# Questions and Answers on an Antibody Against a Sulfur Carrier Protein

Target, the molybdopterin synthase sulfur carrier subunit from a Chloroflexota bacterium: MACVYIPSLMQKLSNGISQIEVDGQNVREVIDNLDLKFPGIKDKLVENKGPIPKLKSSISVAVDGQITNVGLIQKISPNCEIHFLPAIAGGS

Starting antibody, VH and VL, each chain numbered sequentially: VH: EVQLQESGAELMKPGASVKISCKATGYTKGVHPIEWIKQRPGHSLEWIGEIYAQVGVPYYNEKVKGKVTFTADASSNTAYMQLSSLTSEDSAVYYCAREKRGKIYWGQGTTLTVSS VL: DIELTQSPATLSVTPGDSVSLSCRASQSVDKFLHWYQQKSHESPRLLIKYATELVSGIPSRFSGSGSGTDFTLSINSVETEDFGVYFCQQTYVLPKTFGGGTKLDIK

Structure prediction before any mutation:
Amino acid sequence: MACVYIPSLMQKLSNGISQIEVDGQNVREVIDNLDLKFPGIKDKLVENKGPIPKLKSSISVAVDGQITNVGLIQKISPNCEIHFLPAIAGGS
Amino acid sequence: EVQLQESGAELMKPGASVKISCKATGYTKGVHPIEWIKQRPGHSLEWIGEIYAQVGVPYYNEKVKGKVTFTADASSNTAYMQLSSLTSEDSAVYYCAREKRGKIYWGQGTTLTVSS
Amino acid sequence: DIELTQSPATLSVTPGDSVSLSCRASQSVDKFLHWYQQKSHESPRLLIKYATELVSGIPSRFSGSGSGTDFTLSINSVETEDFGVYFCQQTYVLPKTFGGGTKLDIK
């Protein structure tokens, strides 16, 4: 189980829920299981325009507080924290 | 060993603005947000909101409608809360806090006094 | 906003008594309910996370129970250091909210 922090920009899709436990062995599975609970949230996180689904370029994912660059295939440890964040170019 | 150090006590006049700082040490690369909490004397705690300092994304409790602005300086691991148009209702202790993996770390609190 | 109602508002006890403090949410907060202790002029101290998980370093006389809307903090055999105000907090739905507190006084 991973503890998922749902960002404020997606709060409407989760009916205001900010934390939830979700199963999954990687980011993709976590997003799939999150979408089962909140239909439509996957479409805000994942782009299916190419041959392989990818995280939207506007979205960063952090696992245990560190932004990861491998996207949907990022492996998930039990009891990890997952944050979905807007990706901001420059100036951090 | 996360530590949060807030700026010192402030005495302000009604109508002024004030900026309170919260510097984090011991957790410099993570994205866990800095949260802000207000407590008036003898009252409960009121969650004001949070900011993801590494990306500069704030979330505000609707109850603080334009009263509060969060900013952050990721290079110094410092979050700021600005309160505007101060009234006596803004007199309180203001805490910053940060959760990481179910642990929560609190600043020492900043006492704001708005005297007429 | 999710409203957390704590009862009683004040509880006067003698050291050695066992007590239970109630927190009721206006809608389900699942397990995302946390308990804090606050002593005069101090920052809040987290006691119980996720309704039932005792925080490392907190005495085992503290325990939490409940899920959904009804939660209880129990203190078995109150000690003099336990007097103060206890708050519940939910983190399930933004904005995060706190209960009004229960003051635990010495009798």
């Amino acid at each position: 189980m991973a503890c998922v922090y749902i960002p404020s920009l997606m709060q409407k899709l989760s009916n205001g829920i900010s934390q939830i436990e979700v199963d999954g062995q990687n980011v993709r599975e976590v997003i799939d299981n999150l979408d089962l609970k909140f239909p439509g949230i996957k479409d805000k996180l994942v782009e299916n325009k190419g041959p392989i689904p990818k995280l939207k370029s506007s979205i960063s994912v952090a696992v245990d507080g560190q932004i990861t660059n491998v996207g949907l295939i990022q492996k998930i440890s039990p009891n990890c924290e997952i944050h979905f964040l807007p990706a901001i170019a420059g100036g951090s | 060993e996360v530590q949060l150090q807030e700026s010192g006590a402030e005495l302000m006049k009604p109508g002024a603005s004030v900026k309170i700082s919260c510097k984090a040490t011991g957790y410099t690369k993570g994205v866990h947000p800095i949260e802000w909490i207000k407590q008036r004397p003898g009252h409960s705690l009121e969650w004001i909101g949070e900011i993801y300092a590494q990306v500069g994304v704030p979330y505000y409790n609707e109850k603080v409608k334009g009263k509060v602005t969060f900013t952050a300086d990721a290079s110094s691991n410092t979050a700021y809360m600005q309160l505007s148009s101060l009234t006596s209702e803004d007199s309180a202790v203001y805490y910053c806090a940060r959760e990481k993996r179910g642990k929560i770390y609190w600043g020492q609190g900043t006492t704001l006094t708005v005297s007429s | 906003d999710i409203e957390l109602t704590q009862s009683p508002a004040t509880l006067s006890v003698t050291p050695g008594d066992s007590v239970s403090l109630s927190c009721r949410a206006s809608q389900s907060v699942d397990k995302f309910l946390h308990w804090y202790q606050q002593k005069s002029h101090e920052s809040p101290r987290l006691l119980i996370k996720y309704a039932t998980e005792l925080v490392s370093g907190i005495p085992s006389r503290f325990s939490g129970s409940g899920s959904g809307t009804d939660f209880t903090l129990s203190i078995n055999s109150v000690e003099t250091e336990d007097f103060g105000v206890y708050f519940c907090q939910q983190t399930y739905v933004l904005p995060k909210t706190f209960g009004g507190g229960t003051k635990l006084d010495i009798k």

Every structure here, and every gain, loss or neutral result, is a computational estimate, not a measurement.

## The VL side: CDR-L2 and CDR-L3

Q: VL Y50 sits in CDR-L2, where it only grazes target Y5 and Q19. Does Y50A strengthen how the binder holds onto the target?

A: No, predicted binding stays roughly where it was, and the baseline is unchanged. A50 makes no lasting contact with the target. The modelled pose shifts: VH H32 now packs against target Y5, while VH V31 loses its backbone pairing with G65 and its contact with I67. The likely reason for the flat result is that Y50 had little contact to lose.

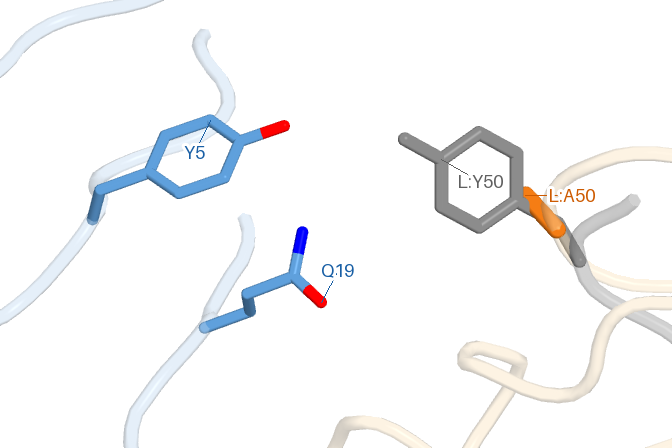
VL Y50A near target Y5 and Q19, with the old side chain in gray, the new one in orange and the target's residues in blue. Dashes in these pictures mark polar contacts in a single prediction; only those that persist from model to model count as bonds in the text.

Q: VL Y92, in CDR-L3, packs against target I17, and its backbone hydrogen-bonds with S18. Briefly: Y92L and binding?

A: Predicted to impair it, so the baseline stays. The model gives no trustworthy position for L92, so the contacts cannot explain the loss. Leucine is greasy enough to sit near I17, but it lacks tyrosine's aromatic ring and polar group, and either could matter.

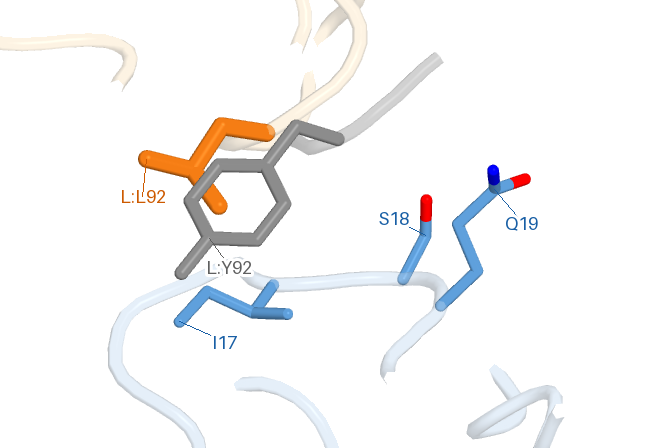
VL Y92L, with target I17, S18 and Q19.

Q: Back at VL Y50, with its light touch on target Y5 and Q19, the substitution is now to an acid. What does Y50E do to the binder's affinity for the target?

A: Nothing meaningful; predicted affinity holds steady, and the baseline remains. E50 lies near target E21, another negative charge, which would normally be unwelcome. As with Y50A, the likely explanation is that this position carries little of the interface, so even an awkward side chain costs little.

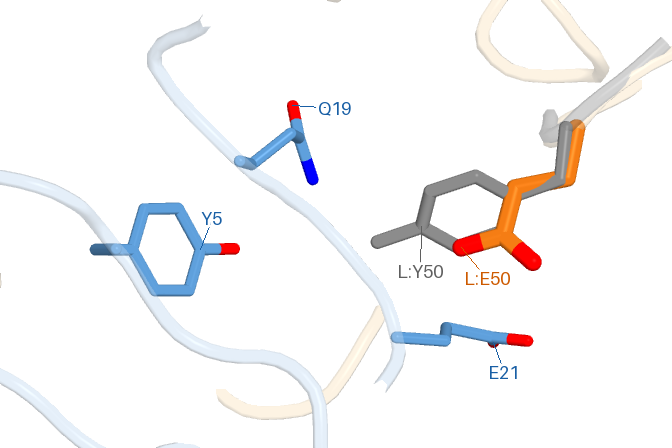
VL Y50E, with target Y5, Q19 and E21.

Q: VL L94, near the end of CDR-L3, packs against target S18 and pairs backbone to backbone with G16. Will L94I let the binder engage the target more strongly?

A: No, about as strongly, by prediction, and the baseline is kept. I94 packs against target Q11 and S18, though the pairing with G16 is no longer seen. Elsewhere, VL Y50 gains a hydrogen bond to Q19. Isoleucine is as greasy as leucine and about the same size, which probably explains why so little changes.

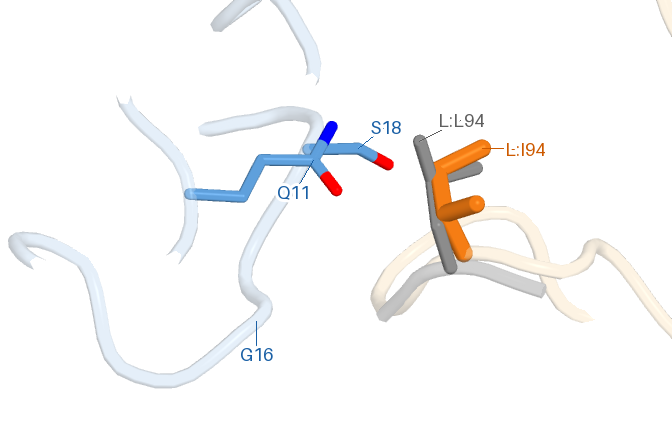
VL L94I, with target Q11, G16 and S18.

Q: VL Y92 still packs against target I17 and still hydrogen-bonds with S18 through its backbone. Does Y92H strengthen how the binder holds onto the target?

A: Yes, it is predicted to strengthen binding, and this mutant becomes the baseline. H92 keeps the contact with I17 and the backbone pairing with S18, and its side chain adds a hydrogen bond to the backbone of Q19. The pose also shifts. VH E50 gains a hydrogen bond to S8 and VH Y52 packs against P7 and P86, while VH V31 gives up contacts with G65 and I67. Histidine is both aromatic and polar, so it can plausibly do two jobs here, whereas leucine cannot form that side-chain hydrogen bond.

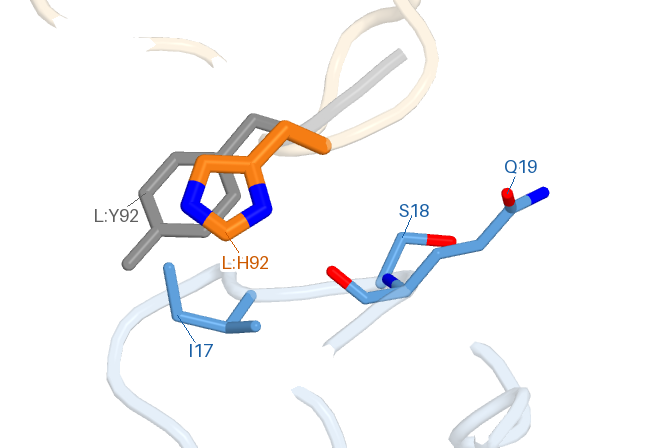
VL Y92H, with target I17, S18 and Q19.

Q: Next door in CDR-L3, VL T91 hydrogen-bonds to target Q19. Briefly: T91Y and binding?

A: Impairs it badly, according to the prediction; the baseline stands. Y91 packs against Q19 instead of hydrogen-bonding to it, and its backbone bonds to S18. The pose shifts, and VL K31 loses its packing on E21, as VH Y52 does on P86. Tyrosine is much larger than threonine, so crowding is a reasonable suspicion.

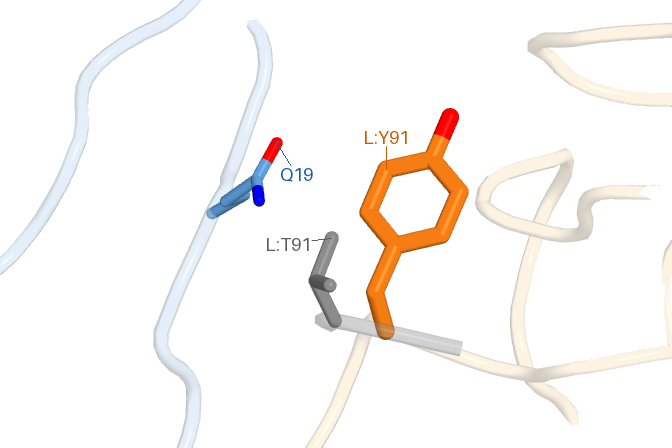
VL T91Y, with target Q19.

Q: The same threonine, with the same hydrogen bond to target Q19, can also be exchanged for a greasy residue of more modest size. What does T91I do to the binder's affinity for the target?

A: Lowers it, by prediction, though less drastically than T91Y, and the baseline is unchanged. I91 also packs against Q19 without the hydrogen bond. VH Y52 loses P7 and P86, and VH E50 loses S8, although VH V31 and H32 pick up contacts with H83, Y5 and E81. Both mutants put a larger side chain here and give up the bond to Q19, so either change may be to blame.

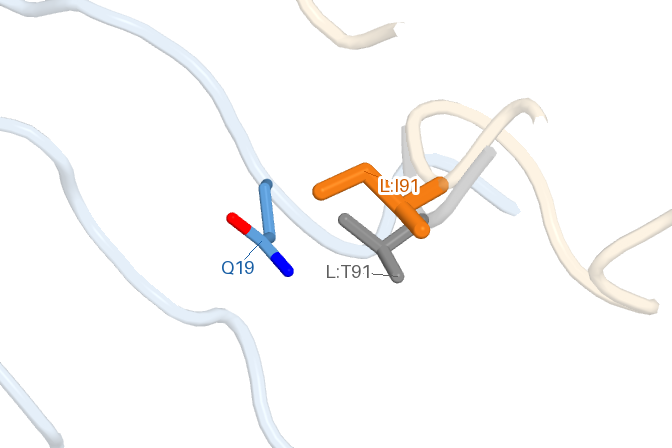
VL T91I, with target Q19.

## The VH side, and CDR-L3 again

Q: VH Y52, in CDR-H2, packs against target P7 and P86. Will Y52E let the binder engage the target more strongly?

A: No, less strongly, the prediction says, and the baseline stays. E52 has no lasting contact with the target. The pose shifts, and VH E50 loses its hydrogen bond to S8 while VL F32 loses C3; new contacts from VH V31 to A62 and G65 do not make up for it. A small charged side chain is probably a poor replacement for an aromatic ring lying against prolines.

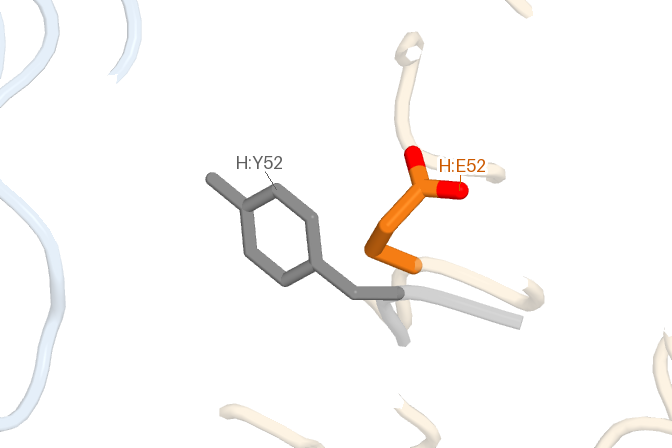
VH Y52E, with the old binder laid onto the new pose; no target residue is close enough to be drawn.

Q: VH R101, in CDR-H3, only brushes target G65 and Q66 in the current baseline. Does R101Y strengthen how the binder holds onto the target?

A: Yes, binding is predicted to get stronger, and R101Y joins Y92H in the baseline. Y101 packs against target A62 and G65. Nearby, VH V31 reaches P86 and VH V57 reaches L9. The aromatic ring probably finds more surface to rest on than the arginine did.

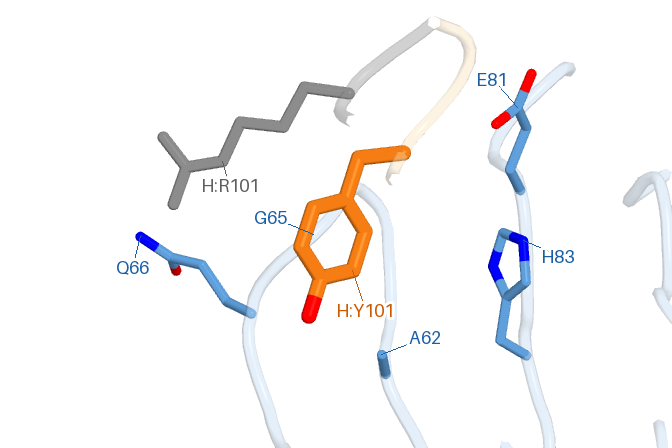
VH R101Y, with target A62, G65, Q66, E81 and H83.

Q: VL L94 now packs against target S8 and S18 and keeps its backbone pairing with G16. Briefly: L94N and binding?

A: Expected to impair it; the baseline is kept. N94 retains the G16 pairing, packs against Q11 and S18, and even gains a hydrogen bond to S18. But the pose shifts, with VH V31 leaving P86 and I88 and VH Y52 leaving P7. Since isoleucine was tolerated here, the loss of a greasy side chain is the likely problem.

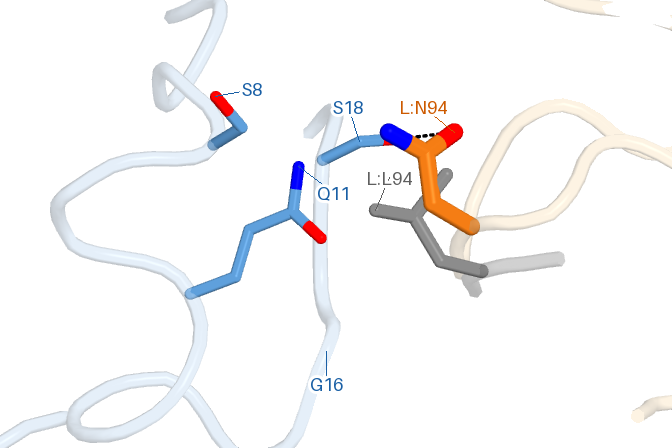
VL L94N, with target S8, Q11, G16 and S18.

Q: VH K100, in CDR-H3, makes no lasting contact with the target. What does K100R do to the binder's affinity for it?

A: Raises it, by prediction, and K100R enters the baseline. Yet R100 has no lasting contact with the target either, and both side chains are positively charged. The contacts do not explain this gain.

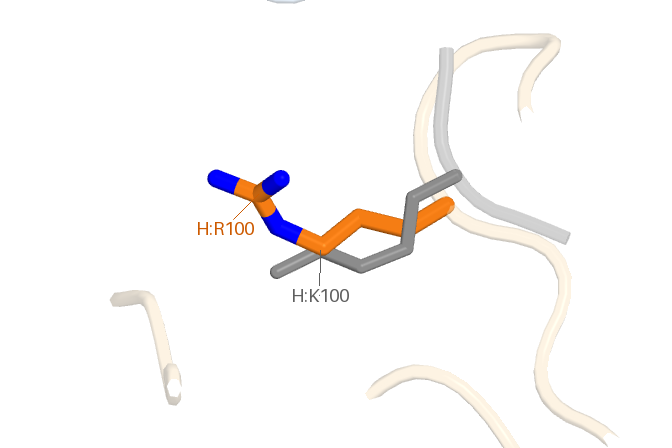
VH K100R; no target residue is close enough to be drawn.

## Substitutions across both chains

Q: Three substitutions arrive together. VH G30, in CDR-H1, has no lasting contact; VH Q54, in CDR-H2, barely meets target A89; VL L94 packs against S8 and S18 and pairs with G16. Will G30D + Q54K + L94N let the binder engage the target more strongly?

A: No, less strongly, by prediction, so the baseline holds. D30 touches nothing, K54 packs against target I88, and N94 hydrogen-bonds to Q11 while keeping G16. VH Y52 loses L9, and VH E99 comes close to the like-charged E81. This mutant cannot separate the three, but L94N was already unfavorable alone on the earlier baseline, so it is a natural suspect.

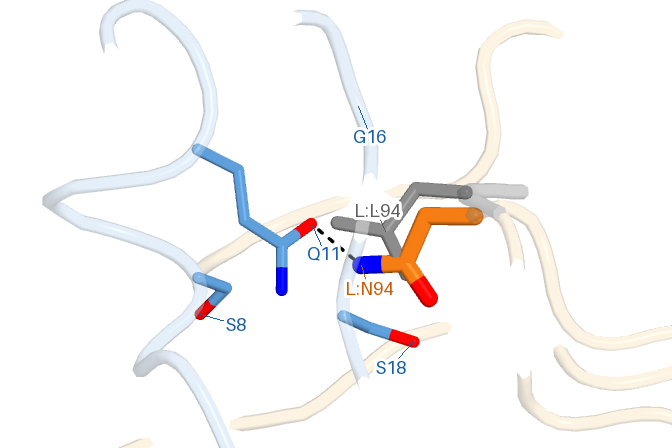
VL L94N from the triple mutant, with target S8, Q11, G16 and S18.

Q: VH Y52 now packs against target P7, L9 and P86, and its side chain hydrogen-bonds to the backbone of S8. Does Y52P strengthen how the binder holds onto the target?

A: No, binding is predicted to get far weaker, and the baseline is unchanged. P52 just grazes S8, and VL L94 loses its own contact with S8. Like glutamate before it, proline offers no aromatic ring to cover this greasy patch, which probably accounts for much of the loss.

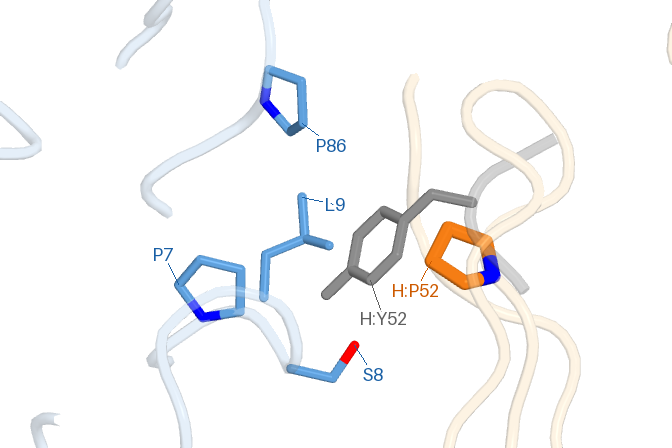
VH Y52P, with target P7, S8, L9 and P86.

Q: VL L94, still packed on target S8 and S18 and paired with G16, is now changed by itself on the present baseline. Briefly: L94N and binding?

A: Impairs it severely, in the prediction, so the baseline stays. N94 keeps G16 and S18 and adds a hydrogen bond to S18, but S8 is lost. The pose shifts, costing VH H32 its packing on L85, VH E50 its bond to S8 and VH Y52 its contact with P7. Again the likely cause is a polar side chain where a greasy one fits, and the new hydrogen bond does not compensate.

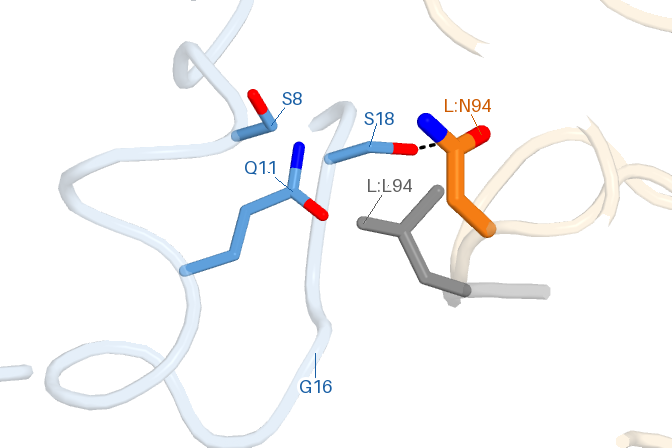
VL L94N on its own, with target S8, Q11, G16 and S18.

Q: Another trio: VH G30 has no lasting contact, VH Y59 in CDR-H2 packs against target S8 and Q11, and VL L94 makes its usual contacts with S8, S18 and G16. What does G30P + Y59G + L94Q do to the binder's affinity for the target?

A: Lowers it greatly, by prediction; the baseline remains. P30 still touches nothing, G59 barely reaches S8, and Q94 hydrogen-bonds to S8 while packing on Q11 and S18. VH Y52 loses L9 and its bond to the backbone of S8. Losing the Y59 ring and making position 94 polar could both hurt, but nothing here separates them.

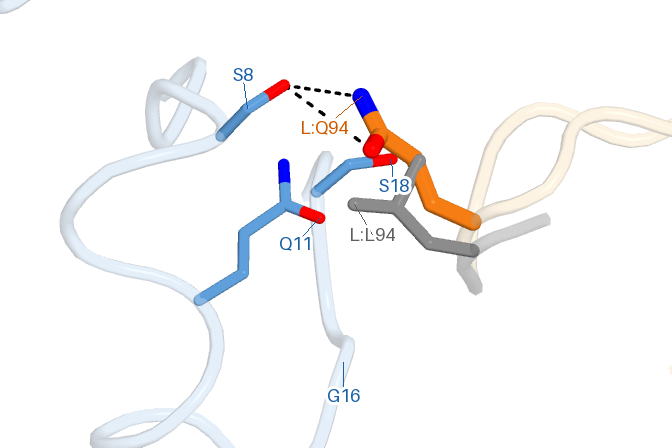
VL L94Q from the triple mutant, with target S8, Q11, G16 and S18.

Q: VH H32, in CDR-H1, packs against target L85; VH V57, in CDR-H2, packs against L9; VL K96, in CDR-L3, scarcely meets S18. Will H32Y + V57Y + K96R let the binder engage the target more strongly?

A: Yes, more strongly, by prediction, and all three enter the baseline. Y57 packs against target P7, L9 and P86, and its side chain hydrogen-bonds to S8 and to the backbone of S8 and L9. Y32 makes no lasting contact, and R96 only skims Y5 and Q19. The pose shifts: VH Y52 leaves P7 and S8 and hydrogen-bonds to H83, while VH V31 regains G65 and I67. Y57, large, aromatic and polar, is the likeliest contributor, but the three are never tested apart.

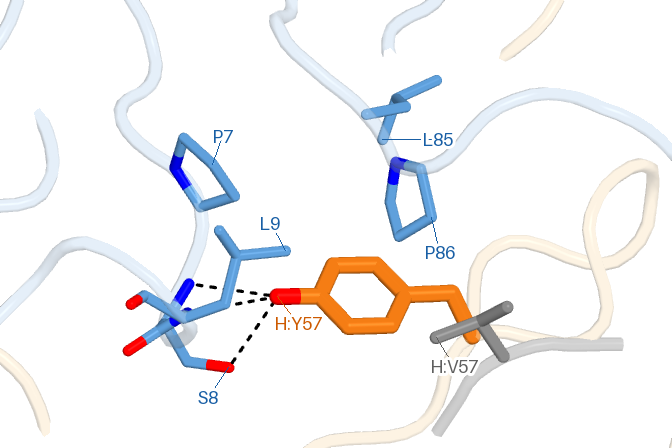
VH V57Y, with the old binder laid onto the new pose and target P7, S8, L9, L85 and P86.

## The whole interface

Q: Which design is predicted to be best overall?

A: The last baseline, with VH H32Y + V57Y + K100R + R101Y and VL Y92H + K96R. It is predicted to be far better than the start, though whether it really binds is unknown.

Final antibody, VH and VL: VH: EVQLQESGAELMKPGASVKISCKATGYTKGVYPIEWIKQRPGHSLEWIGEIYAQVGYPYYNEKVKGKVTFTADASSNTAYMQLSSLTSEDSAVYYCARERYGKIYWGQGTTLTVSS VL: DIELTQSPATLSVTPGDSVSLSCRASQSVDKFLHWYQQKSHESPRLLIKYATELVSGIPSRFSGSGSGTDFTLSINSVETEDFGVYFCQQTHVLPRTFGGGTKLDIK

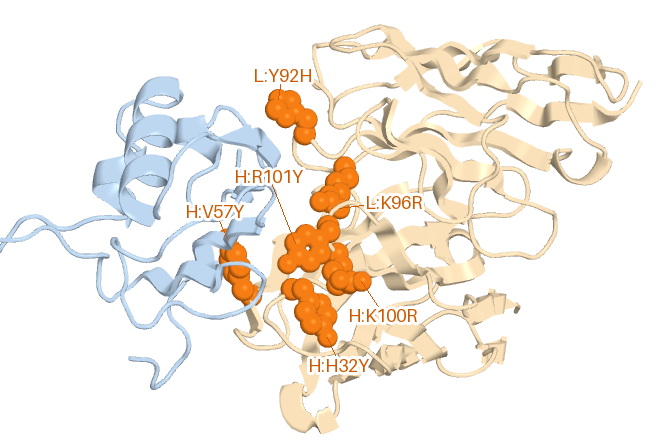
The whole final complex, target in pale blue and binder in pale orange, with the side chains that differ from the start as orange spheres.

Q: What does this target want from a binder?

A: On the VH side, the predictions favor aromatic side chains that also carry a polar group. Y52 fares better than glutamate or proline, and Y101 better than arginine. Y57 covers the target's P7, L9 and P86 in the final model, though its benefit is not isolated. Y59 looks worth keeping, with the same caution.

On the VL side, the predictions favor a small hydrogen-bonding residue at 91, where threonine beats tyrosine and isoleucine, and histidine at 92, ahead of tyrosine and leucine. Position 94 wants a greasy side chain: leucine and isoleucine rank alike, asparagine does worse, and glutamine appears only in a poor triple mutant. VL K31 forms a salt bridge with target E21 in the final model, a sensible charge match that was never tested by substitution.

VL position 50 tolerates alanine and glutamate, so it seems a weak place to look for gains. Arginine at VH 100 is favored for reasons the contacts do not show. The main things to avoid are bulk at VL 91, polar amides at VL 94 and the loss of the aromatic ring at VH 52. A new hydrogen bond is no guarantee either: VL N94 gains one and is still predicted to bind less well.